Q: The target is an antibiotic biosynthesis monooxygenase from Devosia sp., or possibly one domain of it: MKYVIGWLRMKPGRRDDLLARIRPFAAASREEEGVIFFEVNPSDAEADVVTFVECYESEAVHQRHLATPEHDVLLADIALMGIGGRFHHIYPERTDTHDLAF

The starting binder is a nanobody: QVQLQESGGGLVQPGGSLRLSCAASGSNASDSLLGWYRQAPGKQREPVAISLRGGLSSYAEPVKGRFTISRDNAQNKVYLQMNSLKPEDTAVYYCWLIRRSNQALSWGQGTQVTVSS

Here is the predicted structure of the unmutated complex.
Amino acid sequence: MKYVIGWLRMKPGRRDDLLARIRPFAAASREEEGVIFFEVNPSDAEADVVTFVECYESEAVHQRHLATPEHDVLLADIALMGIGGRFHHIYPERTDTHDLAF
Amino acid sequence: QVQLQESGGGLVQPGGSLRLSCAASGSNASDSLLGWYRQAPGKQREPVAISLRGGLSSYAEPVKGRFTISRDNAQNKVYLQMNSLKPEDTAVYYCWLIRRSNQALSWGQGTQVTVSS
Repeated sequence: MKYVIGWLRMKPGRRDDLLARIRPFAAASREEEGVIFFEVNPSDAEADVVTFVECYESEAVHQRHLATPEHDVLLADIALMGIGGRFHHIYPERTDTHDLAF
Repeated sequence: QVQLQESGGGLVQPGGSLRLSCAASGSNASDSLLGWYRQAPGKQREPVAISLRGGLSSYAEPVKGRFTISRDNAQNKVYLQMNSLKPEDTAVYYCWLIRRSNQALSWGQGTQVTVSS
């Protein structure tokens, strides 16, 4: 199990442009074998920031995702429209899952 | 460790051409995204061109139709052919590389391009 959590800061006025490019990418990513979830959202706190929360079955699954042509295109879009970002690659030793059902 | 070395910068008149080269070591170019950024005096670093897989490329709007990025994976090199140069293209040009496996970003030292009459 591997998690990726991060954020990207976009050039002023470019966040919605990137989100429009990311939405079909995120949908395709969720269909990849071994991608558990892939979520991309605008930050509530910062107008030019996009947040990422990703989960993969393994490092090998994540590496396969990173190697896709679609991911290359996304990195190009980020480089053209963005300022920078930070991504944490998280390798949990333990995961406790608690569901809420009403 | 990845190291990037740019070359081919210089002084050129408006309308002229230059070809930049970047040699990579410590990484396999075929397993990396390669591109060019530039920084003009007193300005932020901005993207120029990105070499994608399969001969695909992406360009910043100010350089579309004038600049061409190419790569030679066997020699671990990326090139930027710059045509129809304008004074606004004056900047330090940086090669950059992102290794796909860990998304590690590496920068070159930069090469000066000056477009002046």

Where do they meet?

A: Along a largely helical stretch of the target, from Q63 to L80. The binder's L33, I50, L52, W96 and framework P47 cover a patch formed by target D72, L75, A76, A79 and L80. Binder Y37 and R53 hydrogen-bond to the target's backbone at A79 and A67. In CDR3, R100 forms a salt bridge with D72, S101's backbone bonds to Q63, and Q103 rests on L66.

Numbering runs sequentially along each chain, without an antibody scheme. All structures and binding effects here come from computation, not measurement. Each candidate carries mutations in the binder and is compared with the baseline, the best design so far.

Q: What does L33F do in CDR1?

A: It makes a poorer predicted binder. L33 packs against target D72 and L75, whereas with phenylalanine no reliable binding pose emerges. The rigid ring may be too bulky for the space leucine fills. The baseline keeps L33.

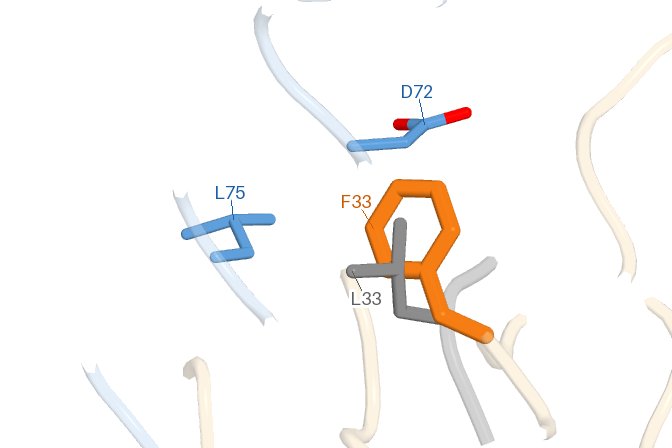
L33F beside target D72 and L75, with the old side chain gray, the new one orange and target residues blue. Each close-up shows one of several predicted models, with close polar atoms joined by dashes; the text follows the consensus of the predictions, so the two can differ.

Q: What about L52M+L56R in CDR2?

A: This candidate is a better predicted binder and becomes the baseline. M52 keeps leucine's contacts with target D72 and A76 and also reaches V73, plausibly because methionine is longer and more flexible. R56 grazes V73, where L56 has no consistent contact. Meanwhile, binder R100 trades its D72 salt bridge for packing on L66 and A67. The gain cannot be assigned to either mutation alone.

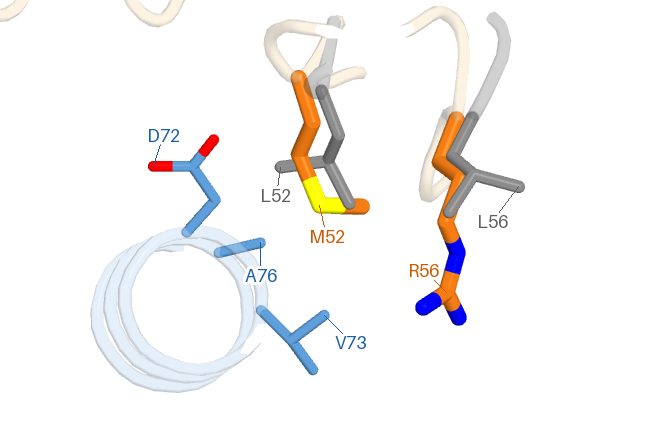
L52M+L56R with target D72, V73 and A76.

Q: And D31L, in CDR1?

A: The result is an equally good predicted binder, so D31 stays. Neither aspartate nor leucine holds a contact with the target here. Nearby, binder S32 gains a hydrogen bond to D72 and L33 reaches A76, but these additions bring no net benefit.

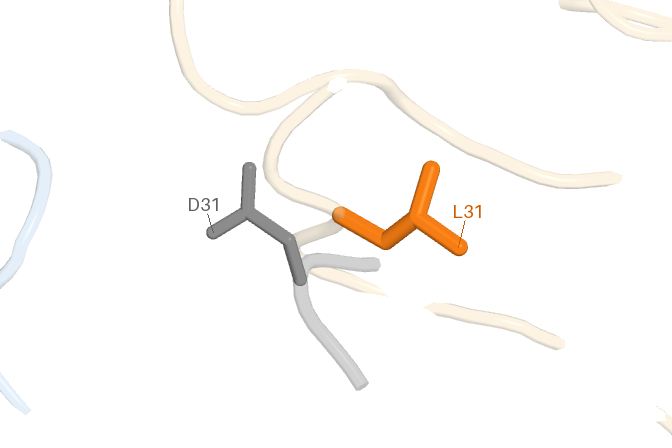
D31L, with no target residue close enough to draw.

Q: How does S58A fare in CDR2?

A: It gives a better predicted binder and joins the baseline. S58 brushes target A76 and L80, while A58 brushes only L80, so added contact is not the explanation. Removing a polar hydroxyl from the edge of a hydrophobic patch may lower the cost of excluding water there.

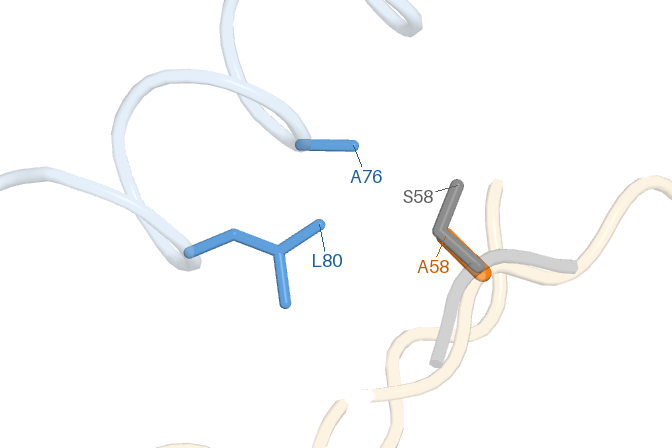
S58A near target A76 and L80.

Q: What happens with A29I in CDR1?

A: The candidate is a poorer predicted binder, and A29 is retained. Neither residue makes a steady contact with the target, so the interface offers no explanation. An indirect effect on the loop's shape is possible.

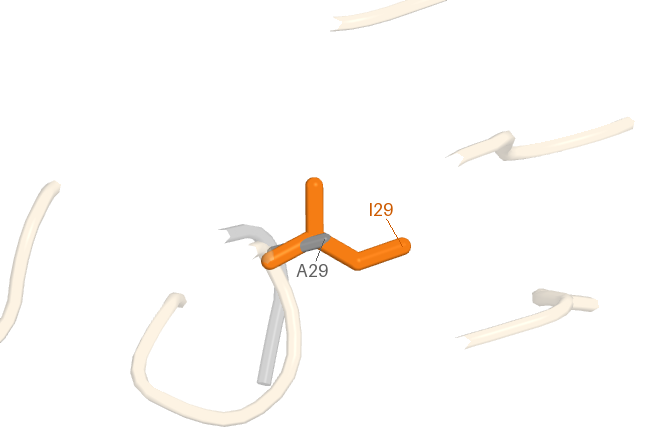
A29I, with no target residue within drawing range.

Q: What comes of L33F+R53K, spanning CDR1 and CDR2?

A: A much poorer predicted binder, which is set aside. In the baseline, L33 lies against target D72 and L75, and R53 packs on A67 while forming a salt bridge with D72. The candidate has no trustworthy pose. Lysine keeps the charge but lacks arginine's broad hydrogen-bonding group. That could matter, although L33F is already unfavorable by itself.

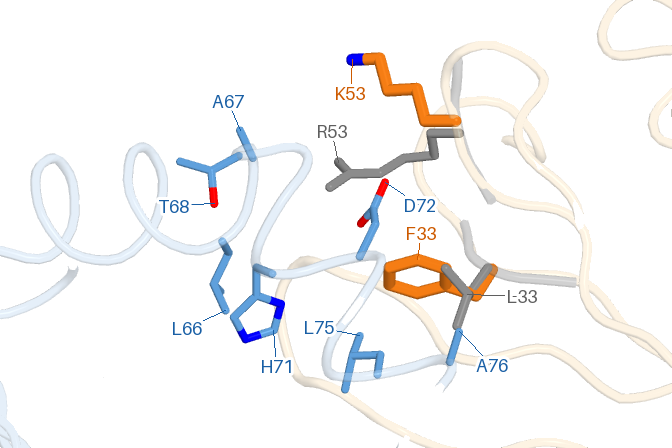
L33F+R53K laid onto the earlier design's pose, with target residues including A67, D72 and L75.

Q: How about M52I in CDR2?

A: Isoleucine makes this a poorer predicted binder, so M52 remains. Methionine spans target D72, V73 and A76, while I52 reaches only D72. Elsewhere, binder P47 gains contact with A79, R53 bonds to the backbone of T68, and R100 loses A67. A shorter side chain that branches near the backbone may fit this helix surface less comfortably.

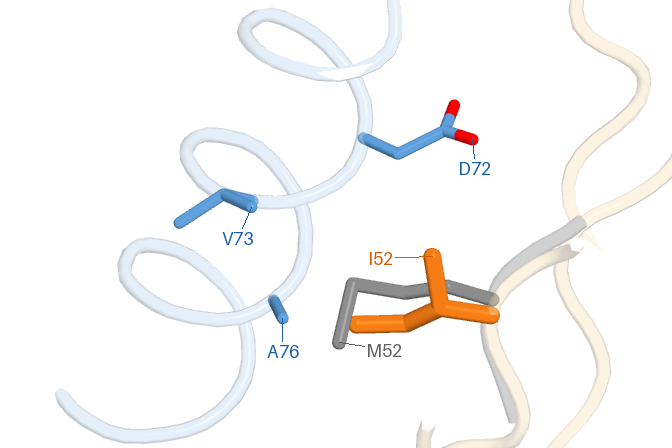
M52I with target D72, V73 and A76.

Q: What does R100K+S101D do in CDR3?

A: It yields a comparable predicted binder, and the baseline is unchanged. R100 hydrogen-bonds to target Q63 and packs on L66 and A67. K100 instead bonds to H71 and the backbone of L66, forms a salt bridge with D72 and lies against L75. D101 preserves serine's bond to Q63, which uses the binder's backbone and so needs no particular side chain. One set of contacts seems to substitute for another.

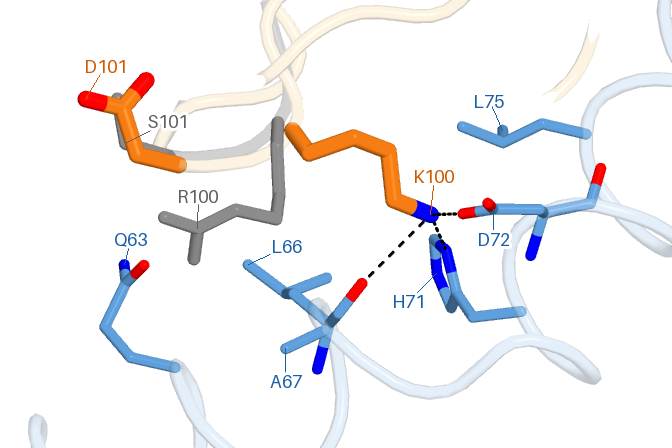
R100K+S101D with target Q63, L66, A67, H71, D72 and L75.

Q: And M52I+R53T, side by side in CDR2?

A: Together they make a poorer predicted binder and are not kept. T53 only skims target D72, losing arginine's salt bridge and its packing on A67. Binder I50 also loses A79, and R100 loses A67. Here I52 does reach D72, V73 and A76, just as methionine does. Both isoleucine candidates fall short, which suggests that the quality of the fit matters as well as reach.

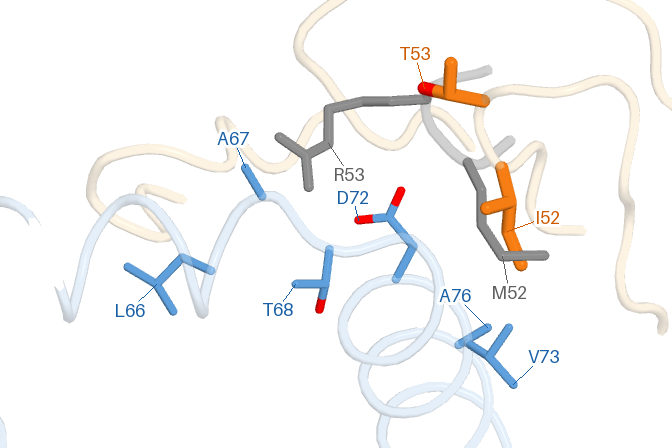
M52I+R53T with target residues including A67, D72, V73 and A76.

Q: What about A58M+I98E, in CDR2 and CDR3?

A: This is a far poorer predicted binder, and both mutations are dropped. A58 lightly touches target L80, and I98 lightly touches L75, but the candidate cannot be placed with confidence. Methionine may crowd a spot suited to a small residue, and glutamate would bring a charge beside a hydrophobic leucine. Either or both could be responsible.

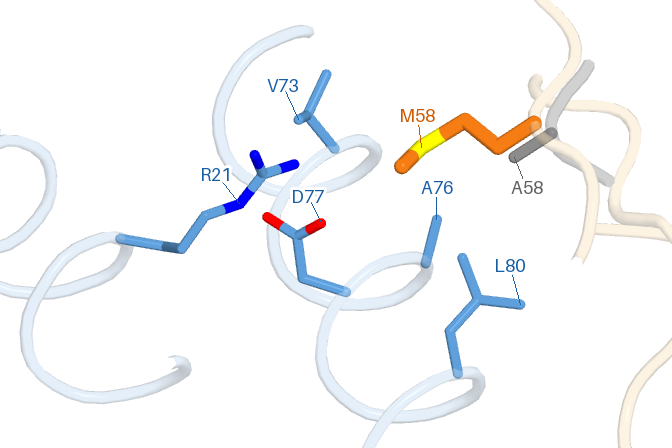
A58M with target R21, V73, A76, D77 and L80.

Q: How does L33F+S101G turn out, in CDR1 and CDR3?

A: The pair produces a much poorer predicted binder, leaving the baseline as it is. With no dependable pose, neither position 33's packing on target D72 and L75 nor position 101's backbone bond to Q63 can be confirmed. Glycine could loosen CDR3, but its share is unclear, since every candidate carrying F33 lacks a reliable pose.

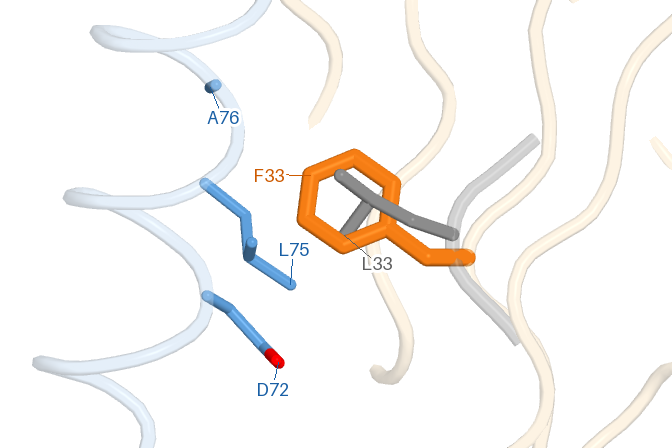
L33F with target D72, L75 and A76.

Q: What follows from M52N+I98V, in CDR2 and CDR3?

A: A far poorer predicted binder, so M52 and I98 stay. The baseline has M52 across target D72, V73 and A76, and I98 at the edge of L75. The candidate settles into no convincing pose. Putting a short polar amide on a largely nonpolar surface seems more disruptive than trimming isoleucine to valine, though the two effects are not separated.

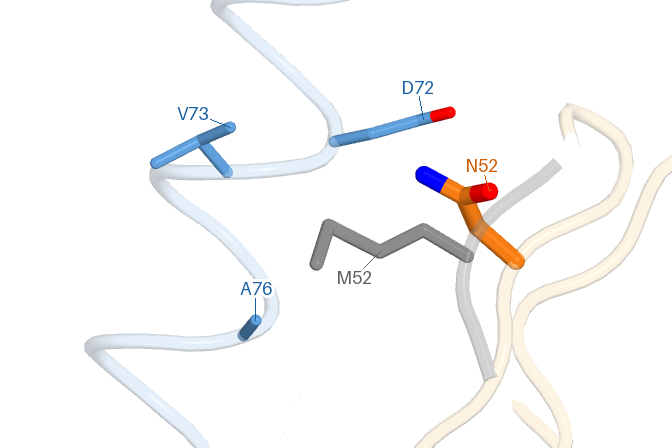
M52N laid onto the earlier design's pose, with target D72, V73 and A76.

Q: What does R53S+G54E do in CDR2?

A: It gives a better predicted binder, which takes over as the baseline. R53's packing on target A67 and salt bridge with D72 give way to hydrogen bonds from S53's side chain and backbone to D72. E54 just reaches P69, where glycine has no stable contact, and binder R100 loses A67. A small serine may let the loop approach D72 closely, but the credit belongs to the pair. Evidently, position 53 need not be positively charged.

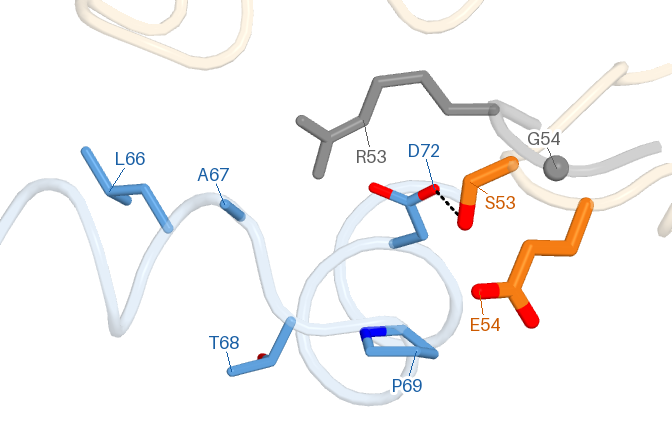
R53S+G54E with target residues including A67, P69 and D72.

Q: And G55D, in the same loop?

A: That makes a better predicted binder and is carried forward. Neither G55 nor D55 contacts the target steadily, so the effect is probably indirect. Binder R56 and R100 now pack against D72, while S53 loses its hydrogen bonds to it. Aspartate may restrict the loop to a shape that presents R56 more favorably.

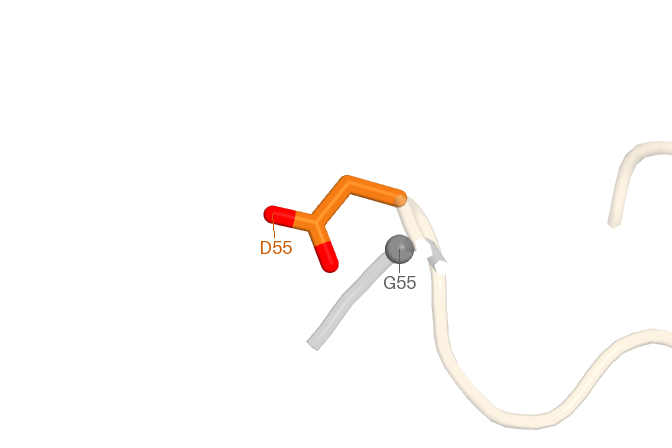
G55D, with no target residue near enough to show.

Q: How does A29I+L34A fare in CDR1?

A: It is neither a better nor a poorer predicted binder to any clear degree, and it is not adopted. Both positions lack steady contact with the target before and after mutation, so any effects presumably arise within the nanobody.

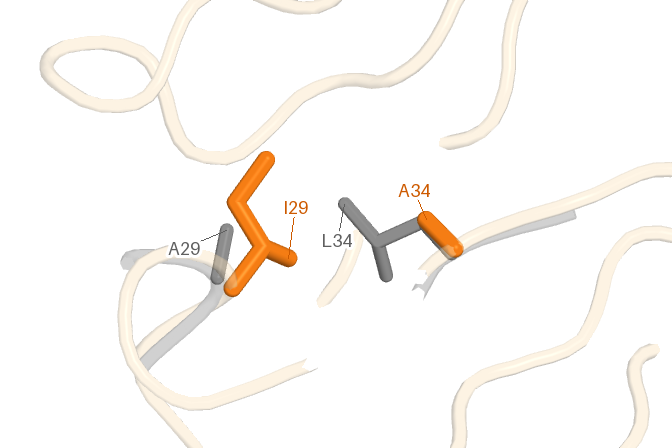
A29I+L34A, with no target residue close enough to draw.

Q: And A29I alone on this baseline?

A: Alone, it is a poorer predicted binder, and A29 stays. Position 29 again makes no lasting contact, but binder R100 loses its packing on target D72. Comparison with A29I+L34A suggests that the smaller residue at 34 offsets the larger one at 29, though the contacts do not show how.

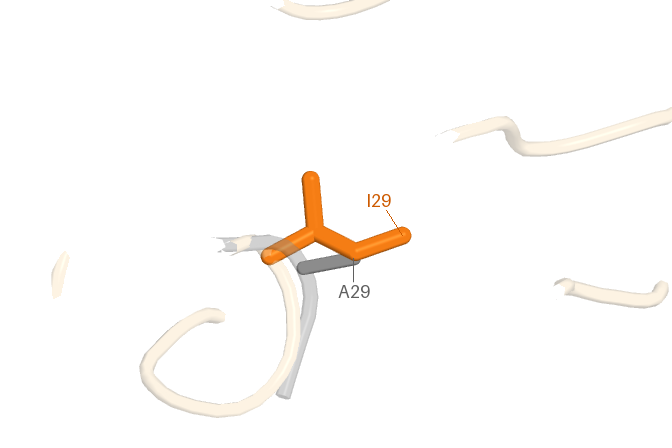
A29I, with no target residue in drawing range.

Q: What about I50E+S101T, in CDR2 and CDR3?

A: The candidate is a much poorer predicted binder and is discarded. I50 packs against target A76, A79 and L80, and S101's backbone bonds to Q63. After mutation there is no credible pose. Burying a glutamate against that hydrophobic patch is the likelier cause, since serine to threonine is a mild substitution, but neither is isolated.

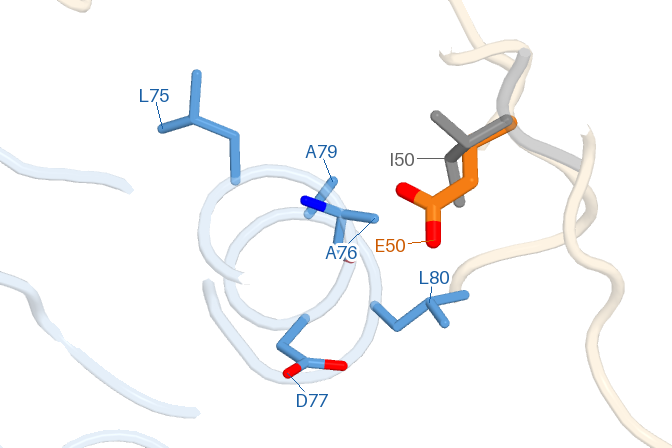
I50E with target L75, A76, D77, A79 and L80.

Q: Which design comes out best overall?

A: The one carrying L52M+R53S+G54E+G55D+L56R+S58A, all in CDR2. It is a far better predicted binder than the start, and its interface is modelled with confidence.

Its sequence is: QVQLQESGGGLVQPGGSLRLSCAASGSNASDSLLGWYRQAPGKQREPVAISMSEDRSAYAEPVKGRFTISRDNAQNKVYLQMNSLKPEDTAVYYCWLIRRSNQALSWGQGTQVTVSS

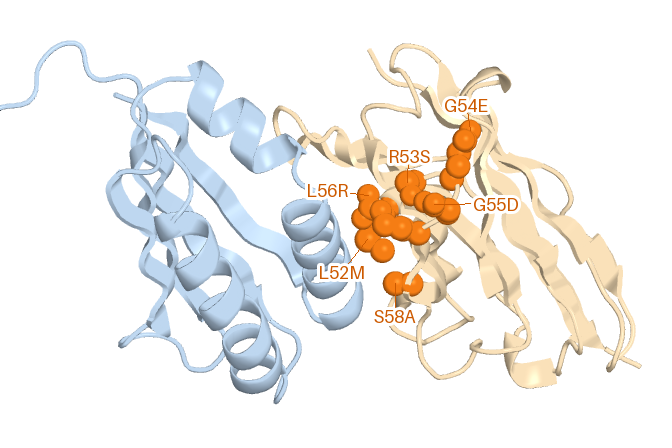
The whole final complex, with the target pale blue, the binder pale orange and side chains that differ from the start as orange spheres.

Q: What does this target want from a binder?

A: The predictions favor hydrophobic cover for its helical patch. That means leucine at binder position 33 against target D72 and L75, isoleucine at 50 against A76, A79 and L80, and flexible methionine at 52 across D72, V73 and A76. Small, nonpolar alanine suits position 58. P47 on L80, W96 on A79 and Y37's bond to the A79 backbone complete the cover, although those binder positions are never varied.

The predictions also favor positive side chains around target D72. In the best design, R56 and R100 both form salt bridges with it, and R56 also rests on P69. S101 holds Q63 through its backbone. The S53, E54 and D55 stretch is favored too, perhaps for shaping CDR2.

They argue against phenylalanine at 33, isoleucine at 52, and isoleucine at 29 on its own. Charged or polar residues at 50, 52 or 98 and bulk at 58 also look risky, though that evidence comes only from paired mutations.